Engineer: The target is a DUF3368 domain-containing protein from Gammaproteobacteria, possibly a single domain of it: MKHLIVSDSSPLIAMLNIEKFELLKHIFSSVTIPSMVAQEIEEGLRPDASWFVLKAQGFVVVKPIKDDARLLLLRLQLDPGESEAILLADQLGLPLLIDEKAGRRMAKDMGLQVQGLVGVLYALKQAGYVSVHEMESIVSALDQVKFRMSNSLRSLLLN

The starting design is a 65-residue minibinder: MTIKEEIEQLQAFLARLAKFSKGSDDDDDDDDDYFNSRKAGNSIAARVFRKGMRYLASLQEELDQ

Predicted structure:
Amino acid sequence: MKHLIVSDSSPLIAMLNIEKFELLKHIFSSVTIPSMVAQEIEEGLRPDASWFVLKAQGFVVVKPIKDDARLLLLRLQLDPGESEAILLADQLGLPLLIDEKAGRRMAKDMGLQVQGLVGVLYALKQAGYVSVHEMESIVSALDQVKFRMSNSLRSLLLN
Amino acid sequence: MTIKEEIEQLQAFLARLAKFSKGSDDDDDDDDDYFNSRKAGNSIAARVFRKGMRYLASLQEELDQ
Repeated sequence: MKHLIVSDSSPLIAMLNIEKFELLKHIFSSVTIPSMVAQEIEEGLRPDASWFVLKAQGFVVVKPIKDDARLLLLRLQLDPGESEAILLADQLGLPLLIDEKAGRRMAKDMGLQVQGLVGVLYALKQAGYVSVHEMESIVSALDQVKFRMSNSLRSLLLN
Repeated sequence: MTIKEEIEQLQAFLARLAKFSKGSDDDDDDDDDYFNSRKAGNSIAARVFRKGMRYLASLQEELDQ
């Protein structure tokens, strides 16, 4: 069974940078992002990036937020991508993939179901889509692209 | 979206956040623990609530004109 999720930029950029974005297809039928998150990701990409294939396939879905008075308030405290991702997840009634501390706290305080990238990787391991050996490679690659992870989270993935 | 719709949406949202308004305003102690509530999430929800209440008041004044 596969799920729907809304995502912020940071977890998706990490997976693109380590060339493991396709692993998300084991858990999710699609990943939905607001317009600002799409803009943030695409600013750093070459025109031939695999990201554009993922969008054309319908695995990555760009969905603008509906007109929402809360956006102004969130943007005073959070980055624009995070603000839109939080509101889109709330508007759609979907869980949110987000790693930044302030954004995670705000989303939880609004009652959203929040996931982090490490949680997704753990789910992939527990479902048998990623072996411990393969996870060692993924964790090493995440270190090289400067994705931060605590020693306890690292141990969770590797054991 | 009309001003009335905007006011209604903000009122509903701020009601969801009202419970956080006291936490950050009253957490002025000199606790050095970075993990206590004074520094953590009470701060962001309370900040959003306070700014939201100001903005709501300005919309209500605009509607009354």

Where do they meet?

Analyst: Binder helices 1 and 3 lie against two mostly helical stretches of the target, Asp67 to Leu78 and Ala102 to Met110, where leucines and methionines sit among polar and charged residues. Every structure here is computed, and every outcome comes from comparing predicted interfaces rather than from measurement.

Engineer: In binder helix 1, Phe13 rests on target Arg70, Leu73 and Met110. What does p.Phe13Trp do?

Analyst: It is predicted to boost binding. Tryptophan keeps those contacts and adds target Leu74, so its larger ring probably fills this hydrophobic patch more fully. Binder Gln9 gains a hydrogen bond to target Asp68, while binder Arg16 loses its salt bridge to target Asp90. This becomes the parent sequence, the best design so far, on which further changes are made.

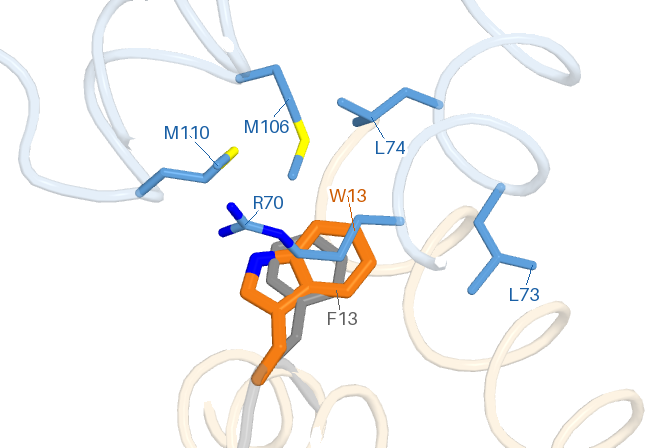
The p.Phe13Trp change, with the old side chain gray, the new one orange, and target Arg70, Leu73, Leu74, Met106 and Met110 blue. Here and below, any dashes link polar atoms that lie close in one sampled model; the text goes by what most predictions agree on, which may be fewer bonds.

Engineer: And p.Ser24Asn/p.Gly52Ala? Ser24, in a binder loop, has no steady target contact, and Gly52 in helix 3 grazes target Leu73.

Analyst: That design is expected to be a much weaker binder. Neither new residue adds a contact, and despite gains elsewhere, binder Leu10 loses target Arg70 and binder Tyr55 loses target Leu72. This pair alone cannot show which change is responsible.

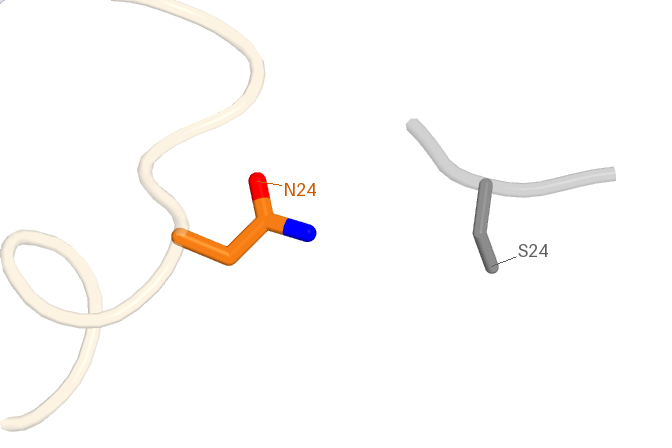
The p.Ser24Asn change, with the old binder overlaid on the new pose and no target residue nearby.

Engineer: Arg47 in binder helix 3 lies against target Gln77 and hydrogen-bonds to it. How does p.Arg47Val fare?

Analyst: It is predicted to diminish binding sharply. Valine still touches Gln77, without the hydrogen bond, and binder Ile44 loses target Ala102 and Arg105. The position may need a long, positively charged side chain.

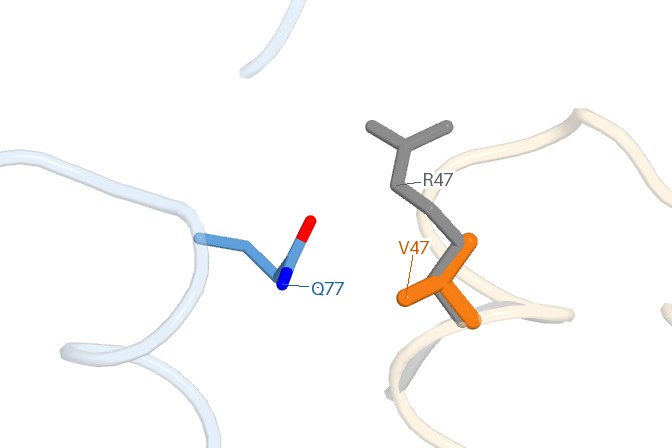
The p.Arg47Val change beside target Gln77.

Engineer: What about p.Ser24Asn alone, at that contact-free loop position?

Analyst: It is predicted to be harmless, though it is not kept. Asparagine finds no steady partner either, which points to p.Gly52Ala as the likely problem in the earlier pair.

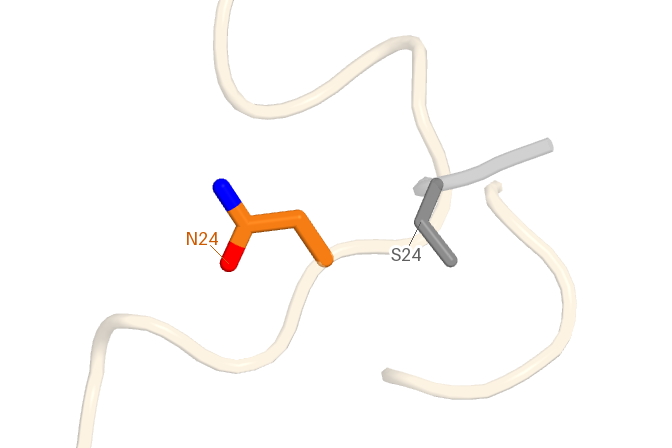
The lone p.Ser24Asn change in overlaid binders, with no target residue nearby.

Engineer: Ala18 in binder helix 1 also lacks a steady target contact. What happens with p.Ala18Ile?

Analyst: A far weaker binder is expected, and it cannot be placed reliably on the target. The contacts do not explain this, though a bulky, branched side chain might disturb the binder's own fold.

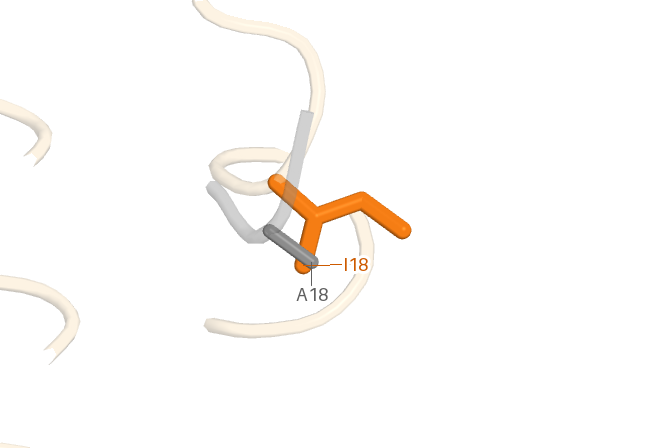
The p.Ala18Ile change, with no target residue close enough to draw.

Engineer: Binder Leu17 touches target Met106, and binder Val48 touches target Gln77 and Met106. What of p.Leu17Trp/p.Val48Ser?

Analyst: Together they are predicted to be very harmful. The binder adopts a different pose, with neither position steadily engaged. Crowding at 17, lost hydrophobic surface at 48, or both could spoil the fit around Met106.

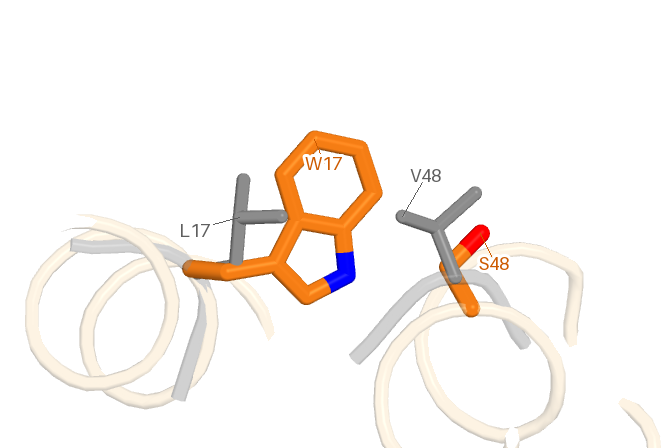
The p.Leu17Trp/p.Val48Ser changes in overlaid binders, with no target residue nearby.

Engineer: Phe20 in binder helix 1 leans on target Asp109. How does p.Phe20Gln compare?

Analyst: It is predicted to diminish binding greatly. Glutamine only brushes target Asp109, Met110 and Gly111, and binder Gln9 loses its hydrogen bond to target Asp68. The ring probably offers a broad packing surface that a flexible polar chain cannot.

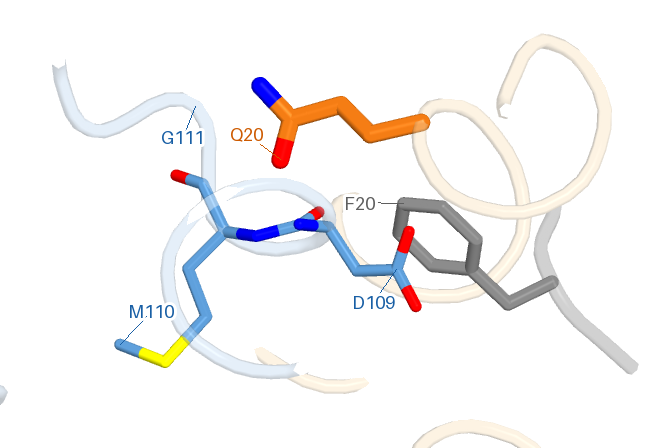
The p.Phe20Gln change in overlaid binders, near target Asp109, Met110 and Gly111.

Engineer: Take p.Glu6Ser/p.Tyr55Ile. Glu6 in binder helix 1 meets target Ala69, and Tyr55 in helix 3 covers target Leu72 and Leu73.

Analyst: This design is expected to be a much weaker binder, with no dependable placement. Both side chains shrink, which may strip packing from this end of the site, but their effects cannot be separated.

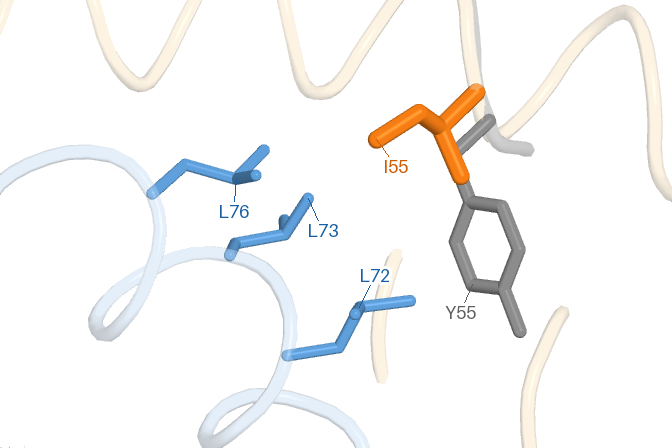
The p.Tyr55Ile change beside target Leu72, Leu73 and Leu76.

Engineer: Leu10 in binder helix 1 sits against target Ala69 and Arg70. What follows from p.Leu10Phe?

Analyst: The change is predicted to be very harmful. The binder docks differently and Phe10 has no lasting target contact, suggesting that the ring does not fit leucine's space.

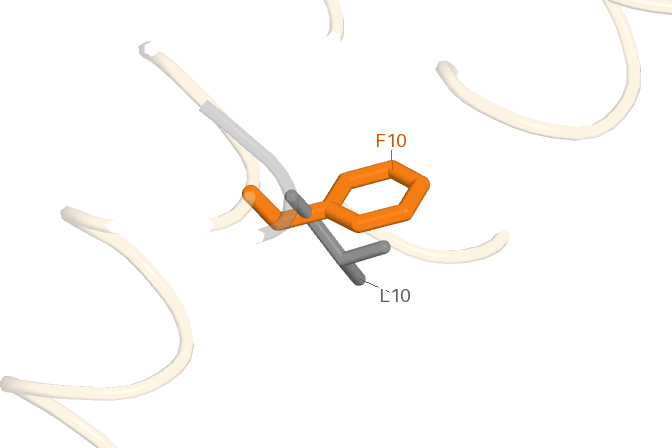
The p.Leu10Phe change in overlaid binders, with no target residue nearby.

Engineer: In binder helix 3, Ala45 touches target Asp109, and Arg47 hydrogen-bonds to target Gln77. What about p.Ala45Thr/p.Arg47Lys?

Analyst: A stronger binder is expected, and both changes join the parent sequence. Threonine keeps the Asp109 contact, hydrogen-bonds to it and reaches target Met106; its hydroxyl and methyl plausibly suit that mixed surface. Lysine lies against Gln77 without a hydrogen bond, so that bond appears dispensable. Neither change can be credited alone.

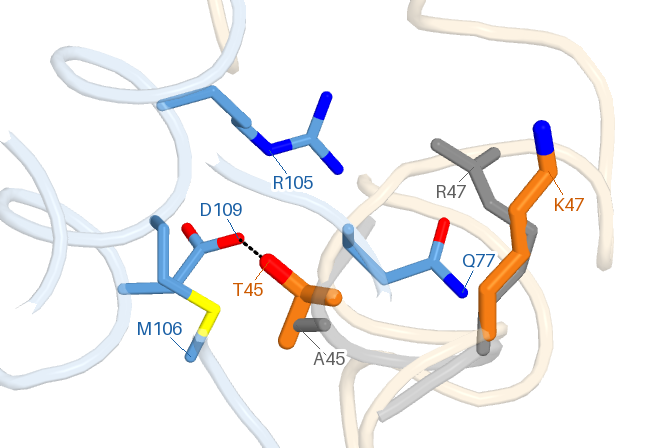
The p.Ala45Thr/p.Arg47Lys changes with target Gln77, Arg105, Met106 and Asp109.

Engineer: Further along that helix, Lys51 rests on target Leu76, and Gly52 skims target Leu73. How does p.Lys51Ala/p.Gly52Ala do?

Analyst: It is predicted to diminish binding. Both alanines make only glancing contact. Binder Leu17 and Phe20 gain target Met110, but binder Leu10 loses target Ala69 and Arg70, and binder Ile44 loses target Met106. The helices may seat less evenly.

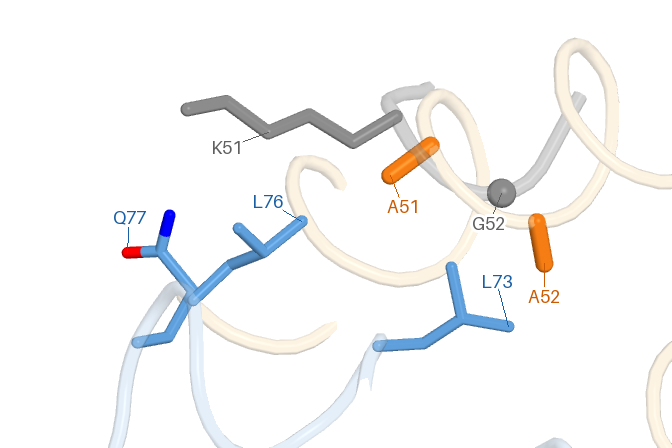
The p.Lys51Ala/p.Gly52Ala changes with target Leu73, Leu76 and Gln77.

Engineer: And p.Phe20Lys/p.Ser24Asn, replacing the ring on target Asp109 and the free loop serine?

Analyst: This is expected to be a weaker binder. Lysine merely grazes target Lys108, Asp109 and Gly111, and asparagine grazes Asp109. Since p.Ser24Asn alone looks neutral, losing the ring is the likelier cause, and a positive charge near Asp109 apparently does not compensate.

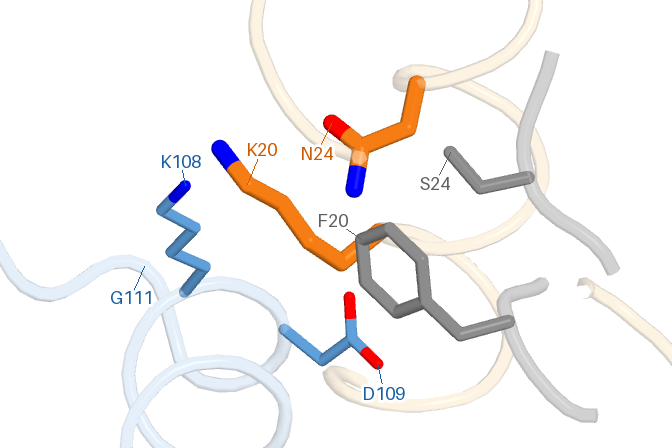
The p.Phe20Lys/p.Ser24Asn changes in overlaid binders, near target Lys108, Asp109 and Gly111.

Engineer: What does p.Phe20Gln do in the current parent sequence, where Phe20 still meets target Asp109?

Analyst: Here too it is predicted to be harmful. Glutamine makes only faint contacts, and binder Trp13 loses target Leu73. Again, the ring's packing seems to matter.

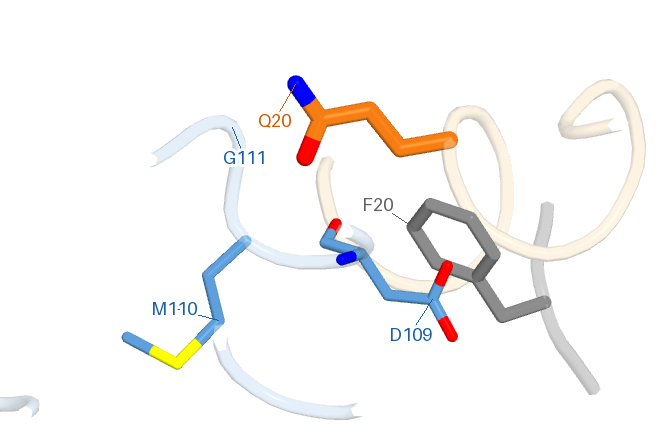
The p.Phe20Gln change in overlaid binders, with target Asp109, Met110 and Gly111.

Engineer: Binder Glu6 lies against target Ala69. What comes of p.Glu6Gln?

Analyst: It is predicted to be helpful and enters the parent sequence. Glutamine keeps the Ala69 contact, and binder Met1 regains a contact with target Asp68. Removing a negative charge near target Asp67 and Asp68 probably eases repulsion while preserving side-chain length.

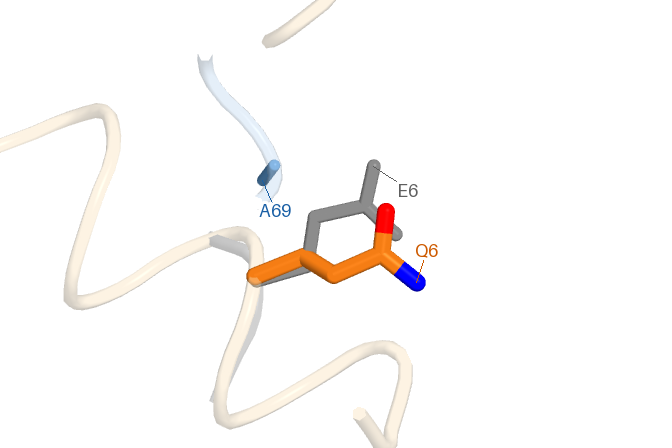
The p.Glu6Gln change beside target Ala69.

Engineer: What about p.Gly52Ala alone, where glycine lightly touches target Leu73?

Analyst: It is predicted to diminish binding. Alanine still only skims Leu73. Binder Arg16 recovers its salt bridge to target Asp90, but binder Leu10 loses target Arg70, as in the other Ala52 designs. Even a methyl group may nudge the helices out of position.

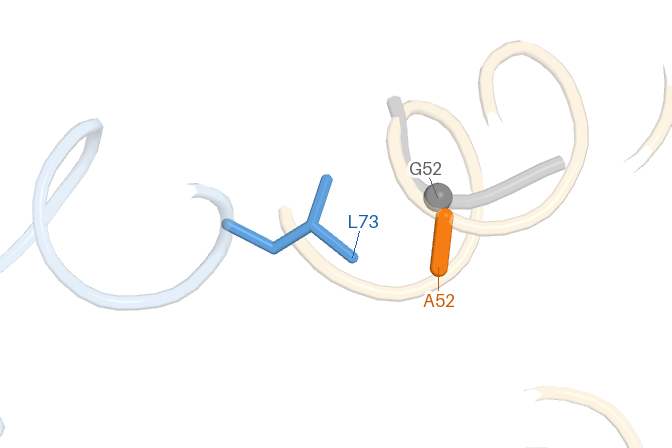
The p.Gly52Ala change beside target Leu73.

Engineer: And p.Lys51Ala alone, replacing the lysine that rests on target Leu76?

Analyst: That is predicted to be harmless, and the parent sequence stays. Alanine scarcely reaches target Leu73 and Leu76, so lysine's packing probably contributes little.

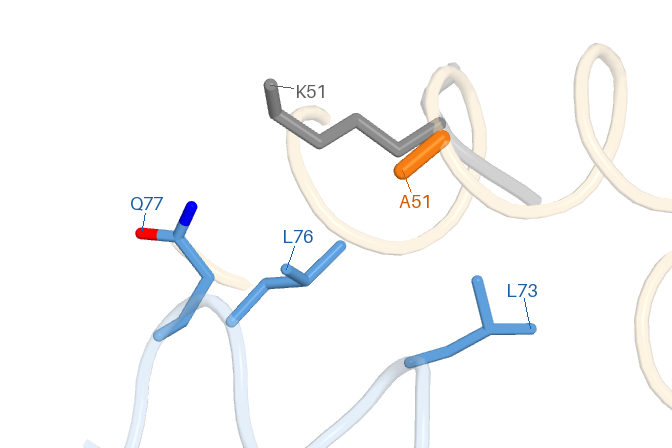
The p.Lys51Ala change with target Leu73, Leu76 and Gln77.

Engineer: Back at binder Leu10, against target Ala69 and Arg70, how does p.Leu10Asn fare?

Analyst: A much weaker binder is expected, and no trustworthy pose emerges. Asparagine is near leucine in size but polar. Taken with phenylalanine, this suggests the position needs both hydrophobicity and a particular shape.

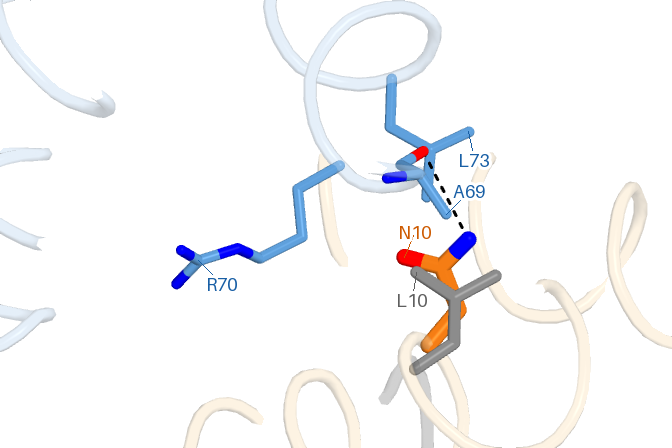
The p.Leu10Asn change with target Ala69, Arg70 and Leu73.

Engineer: What does p.Lys51Ser do at the binder's contact with target Leu76?

Analyst: Predicted binding is about the same, and the change is not kept. The pose shifts and serine just brushes target Leu73 and Leu76, another sign that this position is tolerant.

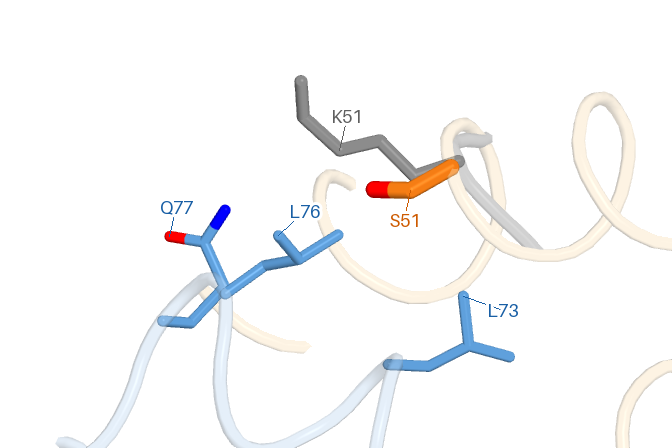
The p.Lys51Ser change with target Leu73, Leu76 and Gln77.

Engineer: Consider p.Met1Tyr/p.Lys47His. The binder's terminal Met1 touches target Asp67 and Asp68, with a backbone hydrogen bond to Asp67, and binder Lys47 meets target Gln77.

Analyst: The pair is predicted to be very harmful. Tyrosine keeps the Asp67 contacts, loses Asp68 and hydrogen-bonds to the backbone of target Ala69. Histidine stays on Gln77 and adds a hydrogen bond. These contacts do not readily explain the drop, and neither change is isolated.

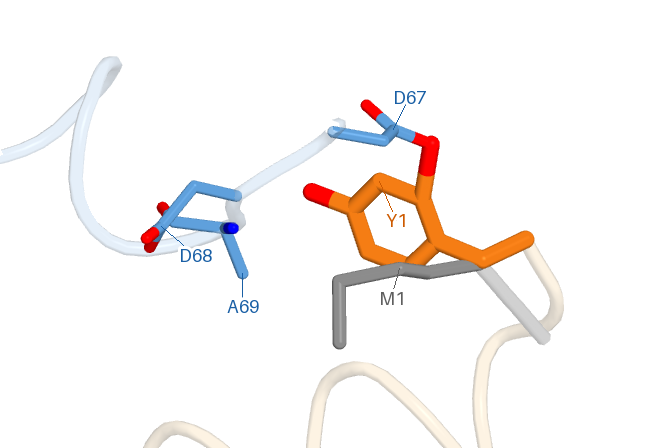
The p.Met1Tyr change with target Asp67, Asp68 and Ala69.

Engineer: Which design comes out best overall?

Analyst: The one carrying p.Glu6Gln/p.Phe13Trp/p.Ala45Thr/p.Arg47Lys. It has a confidently modelled interface and is expected to be a far stronger binder than the start: MTIKEQIEQLQAWLARLAKFSKGSDDDDDDDDDYFNSRKAGNSITAKVFRKGMRYLASLQEELDQ

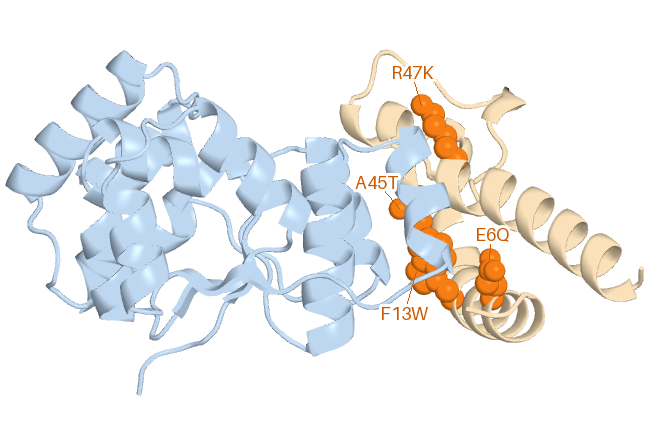
The final complex, with the target pale blue, the binder pale orange and side chains that differ from the start as orange spheres.

Engineer: What does this target want from a binder?

Analyst: The predictions favor closely fitted hydrophobic packing from both helices. On binder helix 1, that means leucine at 10 against target Ala69 and Arg70, tryptophan at 13 over target Leu73, Leu74 and Met110, and phenylalanine at 20 against target Asp109. Neutral glutamine is preferred to glutamate at binder position 6, near the target's acidic loop.

Binder Leu17, Ile44 and Val48 surround target Met106, and binder Tyr55 covers target Leu72 and Leu73, though none is changed alone. Binder Thr45 and Lys47 are favored as a pair, supplying a hydroxyl for target Asp109 and a long side chain along target Gln77. Binder position 24 tolerates asparagine, and 51 tolerates small residues.

The predictions disfavor enlarging binder Ala18 to isoleucine or Gly52 to alanine, valine at 47, polar replacements at 10 or 20, and phenylalanine at 10. They also suggest that an extra hydrogen bond or salt bridge is a poor trade for well-seated packing.